# Nanobody mutations at the conserved serine face of an acyl carrier protein

The serine of an Asp-Ser-Leu motif was the most distinctive residue of the site examined on this bacterial acyl carrier protein. In this protein family, that serine normally carries the phosphopantetheine arm that holds acyl chains. The binder was a nanobody, numbered sequentially along its chain, as was the target. All structures and binding changes were computational predictions, and none was checked by experiment.

Target sequence: MDRSKLLEQVVDVIADTLSVKKEAINEDTNLVDDIQVDSLDMVDLVLAIEQEFGIEIKDEDITPDIKTIKDVVELLEKYLKI

Starting nanobody: QVQLQESGGGLVQAGGSLRLSCAASGNIFRIYLMGWYRQAPGKERELVAGIFISGSLDYADSVKGRFTISRDNAKNTVYLQMNSLKPEDTAVYYCAVAVLKSLLGRRAKSYWGQGTQVTVSS

A model of the two together, with the target as the first chain:
């Protein structure tokens, strides 16, 4: 799976989970600053990513330190070993 | 289901302190987040402080240095120590938790307390 397609899938999951328009988000979008993700939203997003991609995100990675869509993609690439 | 028991709100003068607590009980497999939100009249609900399963903390900028979140994992209880209170901290404070009830249904569910009023008079 190429990175462009992975990014598109991540954008789709985030848009569905947070009820935002996917046309309004891209890899530089800041989760907190641009779409007002809070701590509860972050947990929902992490678990939605786990379900979509069939991975288990470790407790230490469930943090408020994920800032952008790009950061979400990079975290996902780590678990998919790509 | 999950039950949340909140306590510690009230009326206090500016510069004073309050300590909120919230105990979670019921059918809980994992707690991913415990925290506090608040809603003042005419405003949207906002995060005050959260503590993640990782141990990482999240504070609203308006409360940094004045409020401290902590938890007692043995009691599934979260605390919010609120110091140097200001009239603008006046709001209903809600305990919120994100929990996973089983691995089979891998979505966390959010539970909310009934809210406790904090009123800070000048």
């Amino acid at each position: 799976m190429d990175r462009s397609k992975l990014l598109e899938q991540v954008v789709d999951v985030i848009a569905d989970t947070l009820s935002v328009k996917k046309e309004a988000i891209n890899e530089d979008t800041n989760l907190v600053d641009d779409i007002q993700v809070d701590s509860l939203d972050m947990v929902d997003l992490v678990l939605a990513i786990e379900q979509e991609f069939g991975i288990e995100i470790k407790d230490e990675d469930i943090t408020p330190d994920i800032k952008t869509i790009k950061d979400v993609v990079e975290l996902l690439e780590k678990y998919l070993k790509i | 289901q999950v039950q949340l028991q909140e306590s510690g709100g009230g009326l206090v003068q500016a510069g004073g302190s309050l300590r909120l607590s919230c105990a979670a009980s019921g059918n809980i497999f994992r707690i991913y987040l415990m925290g506090w939100y608040r809603q003042a009249p005419g405003k949207e609900r906002e995060l005050v402080a959260g503590i993640f399963i990782s141990g990482s903390l999240d504070y609203a900028d308006s409360v940094k240095g004045r409020f401290t979140i902590s938890r007692d994992n043995a009691k599934n209880t979260v605390y919010l120590q609120m110091n140097s209170l200001k009239p603008e901290d006046t709001a209903v404070y809600y305990c919120a938790v994100a929990v996973l009830k089983s691995l089979l249904g891998r979505r966390a569910k959010s539970y909310w307390g009934q809210g406790t009023q904090v009123t800070v008079s000048s």

On the target, Ser39 began a helix exposing hydrophobic Leu40, Val43 and Leu47 alongside acidic Asp41, Asp44 and Glu50. Target Asp59, Glu60 and a loop spanning Ile62 to Pro64 completed the site. All mutations were made in the binder, and each trial was built on and compared with the best design so far.

## CDR3 and CDR1 along the target helix

Trial 1 combined p.Arg106Asn, p.Ala108Asn and p.Ser110Leu in CDR3. Arg106 had formed a salt bridge with target Glu50, Ala108 had grazed target Val43, Asp44 and Leu47, and Ser110 had brushed target Leu40. The calculation strongly disfavored the variant. No reliable complex emerged, so any explanation was tentative: a positive charge was gone, and a polar amide had been introduced near hydrophobic side chains.

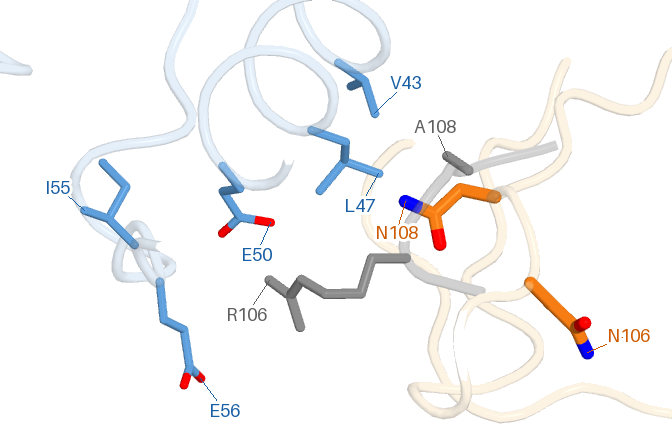
Binder p.Ala108Asn and p.Arg106Asn are laid onto the earlier pose near target Val43, Leu47 and Glu50, with old side chains gray, new ones orange and target residues blue. Only one of the repeated predictions is pictured each time, with dashes for its possible hydrogen bonds; the text counts only contacts that most of the models share.

Trial 2 introduced p.Leu33Tyr, p.Arg106Lys and p.Ser110His. Leu33 had rested against target Ser39, Leu40 and Val43, while Arg106 paired with target Glu50 and Ser110 lightly met target Leu40. Predicted binding was improved, and all three mutations were carried forward. Tyr33 lay against target Ser39 and Leu40, and His110 contacted target Leu40 and hydrogen-bonded to target Asp44. Lys106 lacked the salt bridge, and binder Asp58 lost contact with target Pro64. Histidine offers both a flat ring and a hydrogen-bond donor, which plausibly suited a leucine beside an aspartate, although no mutation was isolated.

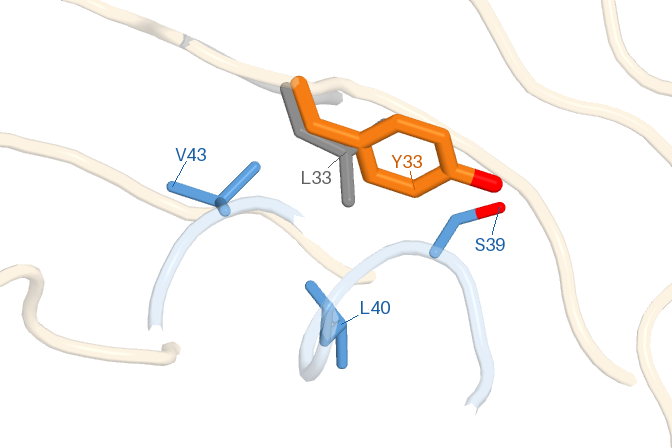
Binder p.Leu33Tyr is shown with target Ser39, Leu40 and Val43.

In trial 3, p.Val99Ala, p.Lys101Pro and p.Arg107Ser altered CDR3. Val99 and Lys101 had made no consistent target contact, and Arg107 had only skimmed target Leu47. Predicted binding was essentially unchanged, and the mutations were not retained. The new residues were just as peripheral, which probably accounted for the tolerance.

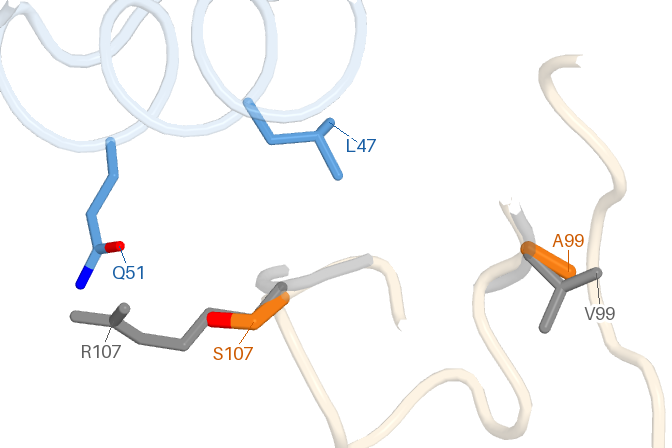
Binder p.Arg107Ser and p.Val99Ala are shown with target Leu47 and Gln51.

Trial 4 paired p.Phe29Tyr in CDR1 with p.Lys101Pro, at positions that had no lasting contact with the target. The calculation favored this pair, which joined the best design so far. Neither new residue engaged the target, so contacts did not explain the gain. An effect on loop shape was conceivable. Pro101 had brought no net benefit in trial 3, but its partners there differed, and credit could not be assigned.

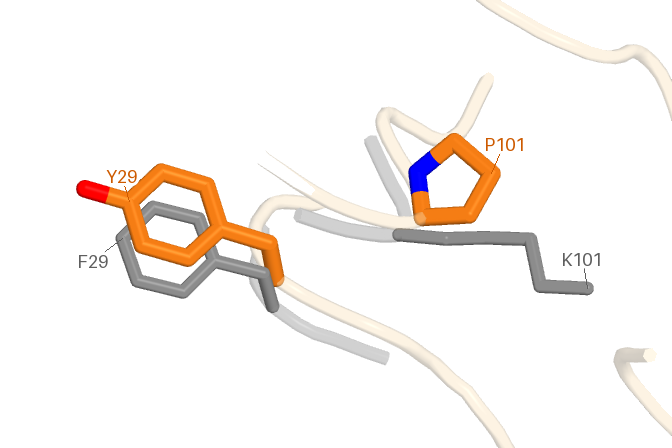
Binder p.Phe29Tyr and p.Lys101Pro are shown with no target residue close enough to be drawn.

## CDR2 and its neighbors between target Ser39 and the loop

Trial 5 tested p.Ser54Asn and p.Arg107Gly. Ser54, in CDR2, had contacted target Glu60 and hydrogen-bonded to the backbone of target Ile62, whereas Arg107 had grazed target Leu47. The pair was predicted to impair binding severely. Asn54 bonded to the backbone of target Glu60 instead, binder Ser56 lost target Thr63, and binder His110 lost a bond it had been making to the target Leu40 backbone. The short serine may have fitted the loop better, though glycine could also have loosened CDR3.

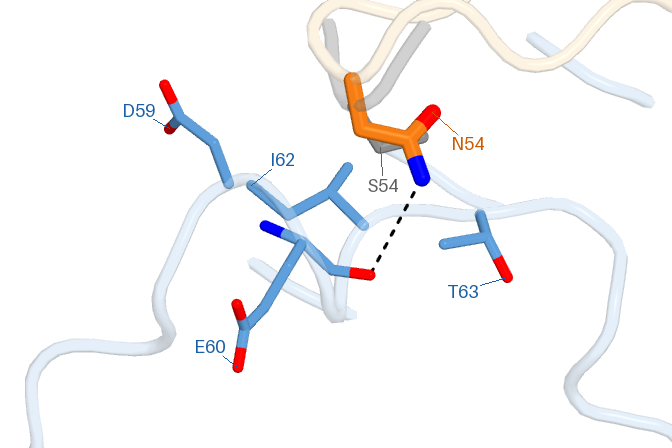
Binder p.Ser54Asn is shown with target Asp59, Glu60, Ile62 and Thr63.

The mutations of trial 6 were p.Tyr32Arg and p.Asp58Gly. Tyr32, in CDR1, had covered target Val43, Leu47 and Ile62, and Asp58, in CDR2, had hydrogen-bonded to target Ser39. Predicted binding was greatly reduced. The complex could not be modelled with confidence. Despite the target's overall acidity, the patch under Tyr32 was hydrophobic and probably a poor place for arginine, while glycine had no side chain to bond to the serine.

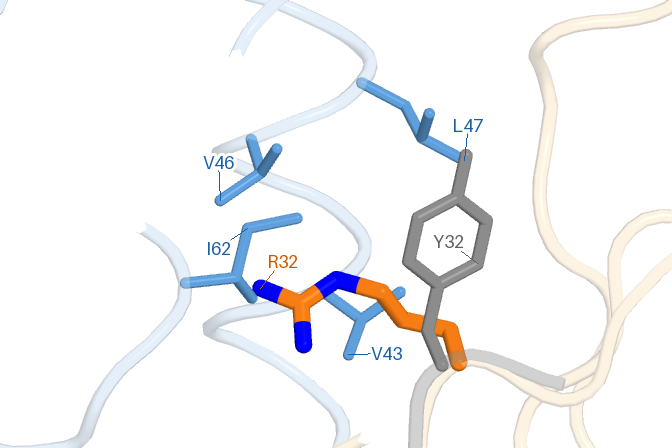
Binder p.Tyr32Arg is laid onto the earlier pose beside target Val43, Val46, Leu47 and Ile62.

Trial 7 brought together p.Phe52Trp, p.Leu57Thr and p.Lys106Pro. Phe52 had lain against target Ser39 and Pro64. Leu57 had brushed target Pro64, and Lys106 had lightly touched target Leu47, Glu50 and Gln51. The combination was expected to hurt binding. Trp52 additionally reached target Met42 and Ile62, and Thr57 and Pro106 stayed marginal, but binder Asp58 lost its bond to target Ser39. The larger ring may have disturbed that bond, or proline may have strained CDR3.

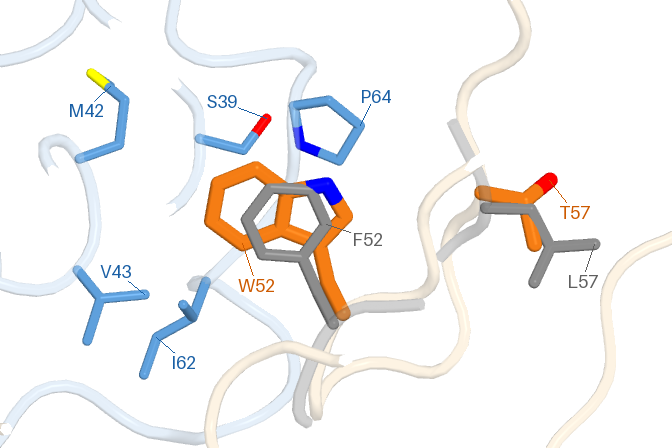
Binder p.Phe52Trp and p.Leu57Thr are shown with target Ser39, Met42, Val43, Ile62 and Pro64.

Trial 8 applied p.Tyr33Asn and p.Phe52Tyr. Both original rings had adjoined target Ser39, with Tyr33 also meeting target Leu40 and Phe52 meeting target Pro64. This variant was heavily disfavored by the calculation. Tyr52 extended its contacts to target Met42, Ile62 and Thr63, but Asn33 only skimmed the helix. Poorer coverage of target Leu40 by position 33 was a likely cost, although the added hydroxyl at position 52 could not be excluded.

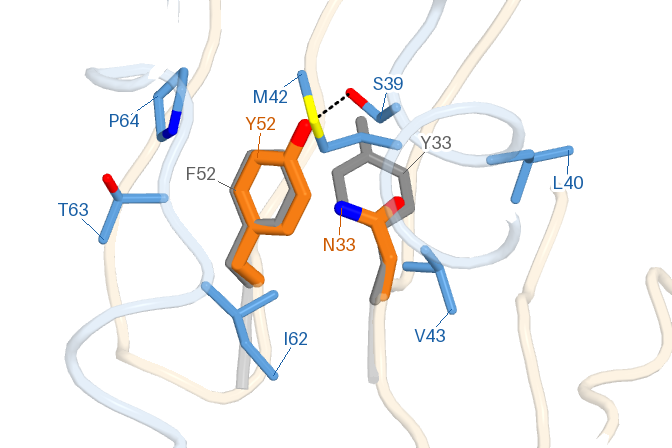
Binder p.Phe52Tyr and p.Tyr33Asn are shown with target Ser39, Leu40, Met42, Val43 and Ile62 to Pro64.

## CDR3 and CDR2 at opposite sides of the site

Trial 9 consisted of p.Leu104Gly and p.Arg107Ser. Leu104 had no regular target partner, and Arg107 had just reached target Leu47. The calculation showed no appreciable change in binding, and the best design so far was kept. Gly104 stayed clear of the target, Ser107 still grazed target Leu47, and binder Lys106 settled against target Gln51. As in trial 3, these outlying side chains appeared to contribute little.

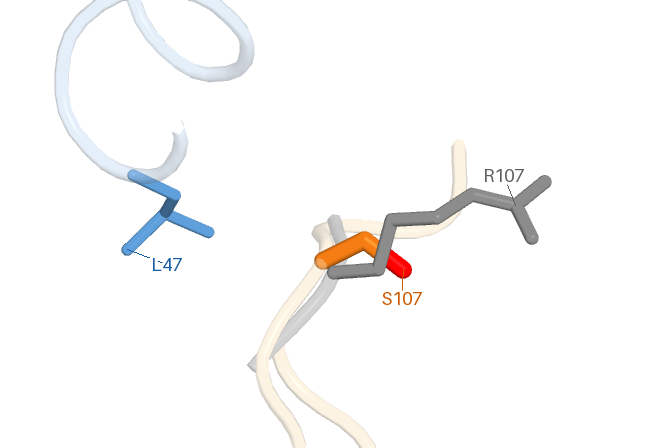
Binder p.Arg107Ser is shown with target Leu47.

In trial 10, p.Phe52Arg accompanied p.Ser56Gly. Phe52 had spanned target Ser39 and Pro64, and Ser56 had sat against target Thr63 and Pro64. A large loss of binding was predicted. No dependable binding mode was found. Arginine probably suited this uncharged surface poorly, and glycine removed a side chain that had met the loop.

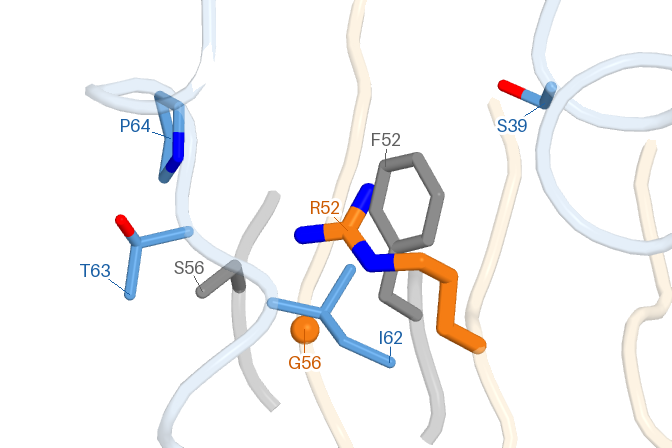
Binder p.Phe52Arg and p.Ser56Gly are shown with target Ser39, Ile62, Thr63 and Pro64.

## CDR1 and its neighbors over the helix and loop

Trial 11 combined p.Tyr33Ser, p.Ser56Tyr and p.Ala108Lys. Tyr33 had covered target Ser39 and Leu40, Ser56 had met target Thr63 and Pro64, and Ala108 had brushed target Val43, Asp44 and Leu47. Predicted binding fell sharply. Ser33 scarcely reached the helix, Tyr56 kept only target Pro64, and binder His110 lost its backbone bond to target Leu40. New salt bridges, from Lys108 to target Asp44 and from binder Arg30 to target Glu50, apparently did not compensate.

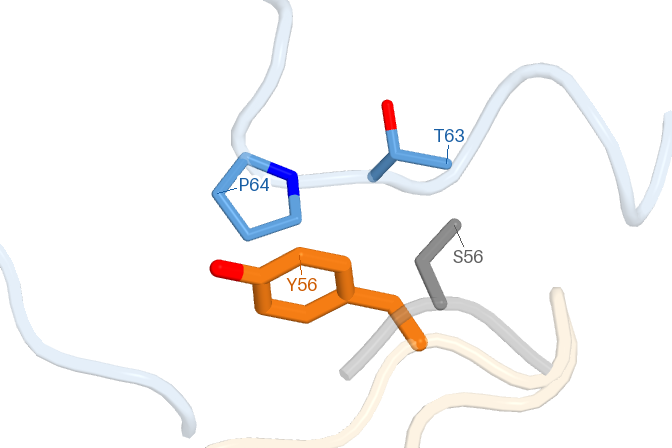
Binder p.Ser56Tyr is shown with target Thr63 and Pro64.

Trial 12 used p.Tyr33Val, p.Ile53Met and p.Ser56Asn. Tyr33 had contacted target Ser39 and Leu40, Ile53 target Asp59 and Ile62, and Ser56 target Thr63 and Pro64. The set was expected to hurt binding considerably. Val33 met target Ser39 and Val43 but not Leu40, Met53 merely grazed target Asp59, and Asn56 bonded to the target Ile62 backbone. Binder Tyr32, Phe52 and Ser54 also lost contacts, suggesting a poorer fit across both loops.

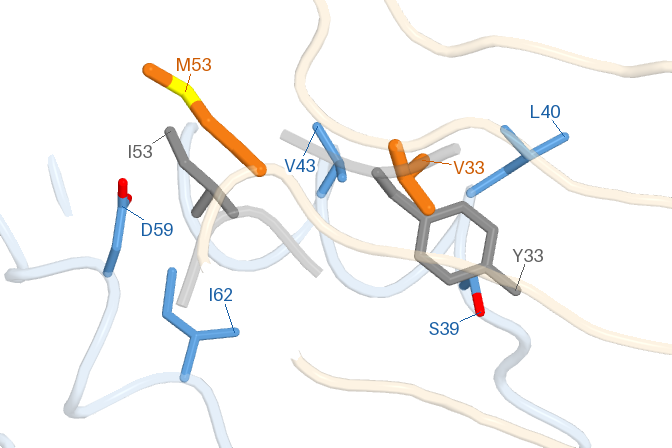
Binder p.Tyr33Val and p.Ile53Met are shown with target Ser39, Leu40, Val43, Asp59 and Ile62.

Trial 13 replaced three aromatic residues through p.Tyr32His, p.Tyr33Pro and p.Phe52Ile. Tyr32 had covered target Val43, Leu47 and Ile62, Tyr33 target Ser39 and Leu40, and Phe52 target Ser39 and Pro64. The calculation weighed heavily against the variant. The nanobody shifted on the target: His32 retained target Val43 and Leu47, Pro33 and Ile52 made only glancing contact, and binder Arg30 moved from target Asp59 to Glu50. The original rings had probably helped to set the orientation together.

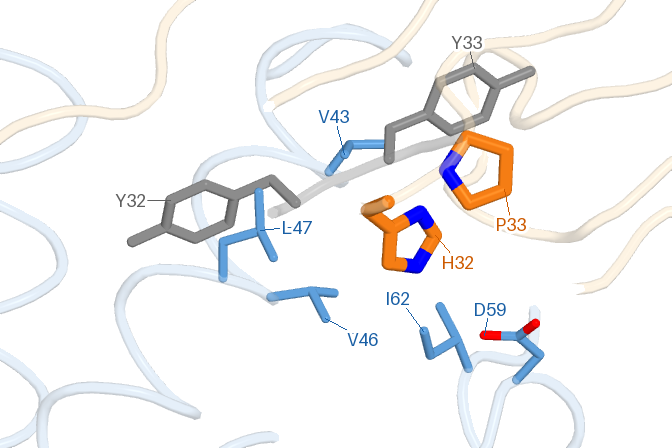
Binder p.Tyr32His and p.Tyr33Pro are shown near target Val43, Val46, Leu47, Asp59 and Ile62, with the old binder laid onto the new pose.

Trial 14 introduced p.Ile53Leu, p.Ala96Leu and p.Ala108Ile. Ile53 had rested on target Asp59 and Ile62. In CDR3, Ala96 had brushed target Leu40, and Ala108 target Val43, Asp44 and Leu47. Predicted binding was reduced. Leu53 kept the same partners, Leu96 pressed against target Leu40, and Ile108 against target Val43 and Leu47. However, binder Tyr32 lost target Leu47, Ala98 lost target Val43, and Ser56 lost target Thr63. The added bulk may have displaced existing contacts.

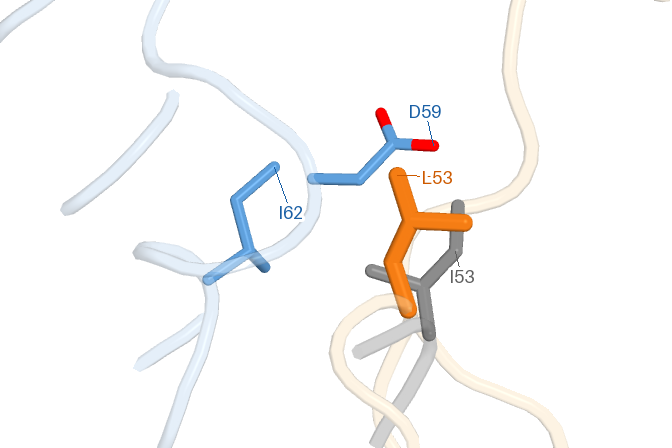
Binder p.Ile53Leu is shown with target Asp59 and Ile62.

## Charged and polar contacts around the rim

Trial 15 paired p.Arg30Asn with p.Asp58Ser. Arg30, in CDR1, had formed a salt bridge with target Asp59, and Asp58 had hydrogen-bonded to target Ser39. These mutations were predicted to impair binding substantially. Asn30 only grazed target Asp59, and Ser58 only target Pro64. The shorter, neutral side chains apparently could not replace the polar links, whose individual importance remained unresolved.

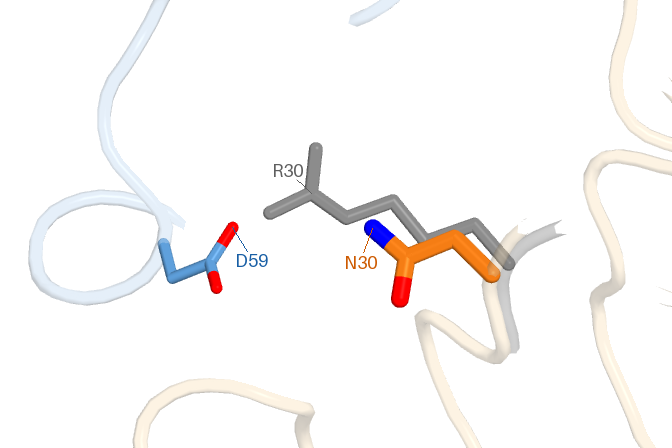
Binder p.Arg30Asn is shown with target Asp59.

Trial 16 comprised p.Phe52Arg, p.Ser56Arg and p.Lys106Arg. Phe52 had contacted target Ser39 and Pro64, Ser56 target Thr63 and Pro64, and Lys106, lightly, target Leu47, Glu50 and Gln51. The variant was strongly disfavored by the calculation. As with Arg52 in trial 10, its placement was uncertain. Long cationic side chains probably fitted poorly against the uncharged loop residues.

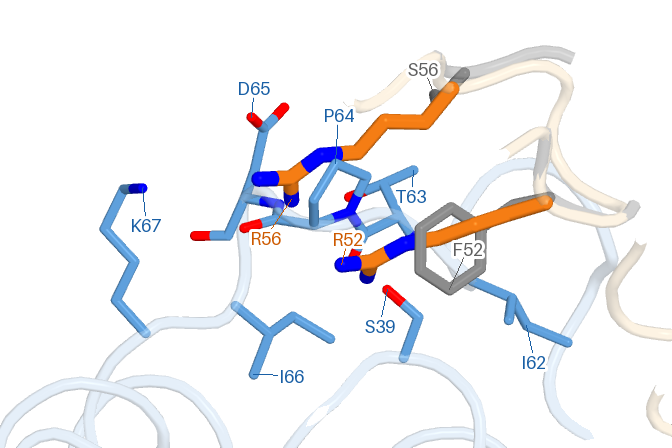
Binder p.Phe52Arg and p.Ser56Arg are laid onto the earlier pose beside target Ser39 and Ile62 to Lys67.

Trial 17 tested p.Arg30Ser, p.Gly105Ala and p.His110Arg. Arg30 had paired with target Asp59, Gly105 had skimmed target Gln51, and His110 had contacted and hydrogen-bonded to target Asp44 and Leu40, the latter through its backbone. Predicted binding was much reduced. Arg110 kept the interactions with target Leu40 and formed salt bridges with target Asp41 and Asp44. Ser30 and Ala105 made no consistent contact, and binder Tyr32 lost target Ile62. Together with trial 15, this suggested that Arg30 mattered, though it was never mutated alone.

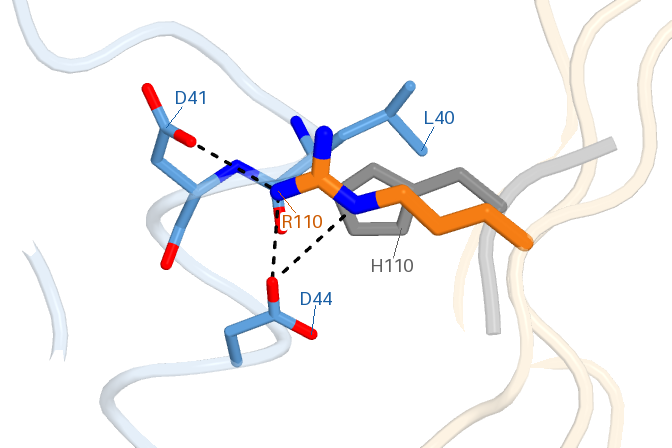
Binder p.His110Arg is shown with target Leu40, Asp41 and Asp44.

Trial 18 applied p.Lys106Arg, p.Arg107Ser and p.Ala108Val. All three original residues had lightly touched target Leu47, with Lys106 also near target Glu50 and Gln51, and Ala108 near target Val43 and Asp44. The changes were expected to hurt binding. Arg106 restored the salt bridge to target Glu50, Ser107 left the interface, and Val108 lay against target Val43 and Leu47. Binder His110, however, lost its backbone bond to target Leu40 and its close fit against target Asp44. As in trial 14, extra bulk at position 108 may have disturbed neighboring contacts.

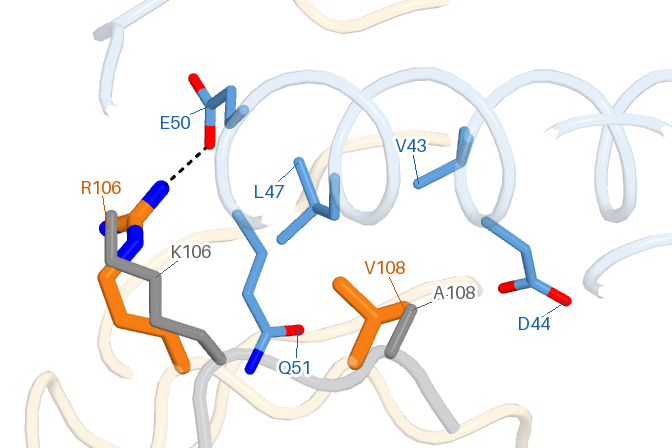
Binder p.Ala108Val and p.Lys106Arg are shown with target Val43, Asp44, Leu47, Glu50 and Gln51.

## The interface as a whole

The best design overall came from trial 4 and carried p.Phe29Tyr, p.Leu33Tyr, p.Lys101Pro, p.Arg106Lys and p.Ser110His. Its interface was modelled confidently, and its predicted binding was greatly improved over the start.

Final nanobody: QVQLQESGGGLVQAGGSLRLSCAASGNIYRIYYMGWYRQAPGKERELVAGIFISGSLDYADSVKGRFTISRDNAKNTVYLQMNSLKPEDTAVYYCAVAVLPSLLGKRAKHYWGQGTQVTVSS

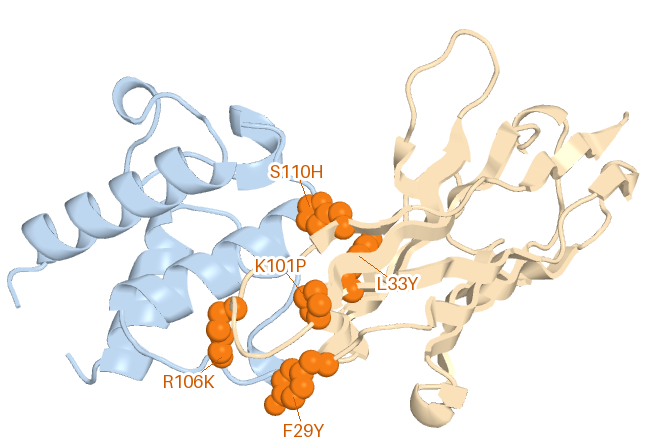
The final complex is shown with the target pale blue, the binder pale orange and the side chains that differ from the start as orange spheres.

Although every trial changed several residues, the predictions consistently favored an aromatic center. Binder Tyr32 covered target Val43, Leu47 and Ile62, Tyr33 covered target Ser39 and Leu40, and Phe52 spanned target Ser39 and Pro64. Binder Ala98 and framework Trp112 added hydrophobic contact with target Val43 and Leu40, respectively. Along the target loop, the calculation favored hydrophobic Ile53 between small Ser54 and Ser56.

At the rim, the predictions favored a cation at binder position 30 for target Asp59, an acceptor such as Asp58 for target Ser39, and His110 for target Leu40 and Asp44. Binder Tyr29 and Pro101 were favored together for unexplained reasons, while positions 99, 104 and 107 appeared tolerant of some smaller residues.

The calculation disfavored combinations that placed arginine at binder position 32 or 52, a small residue at 33, or anything tried that was larger than alanine at 108. Despite the target's acidity, new salt bridges did not improve predicted binding when established aromatic contacts or hydrogen bonds were lost alongside them.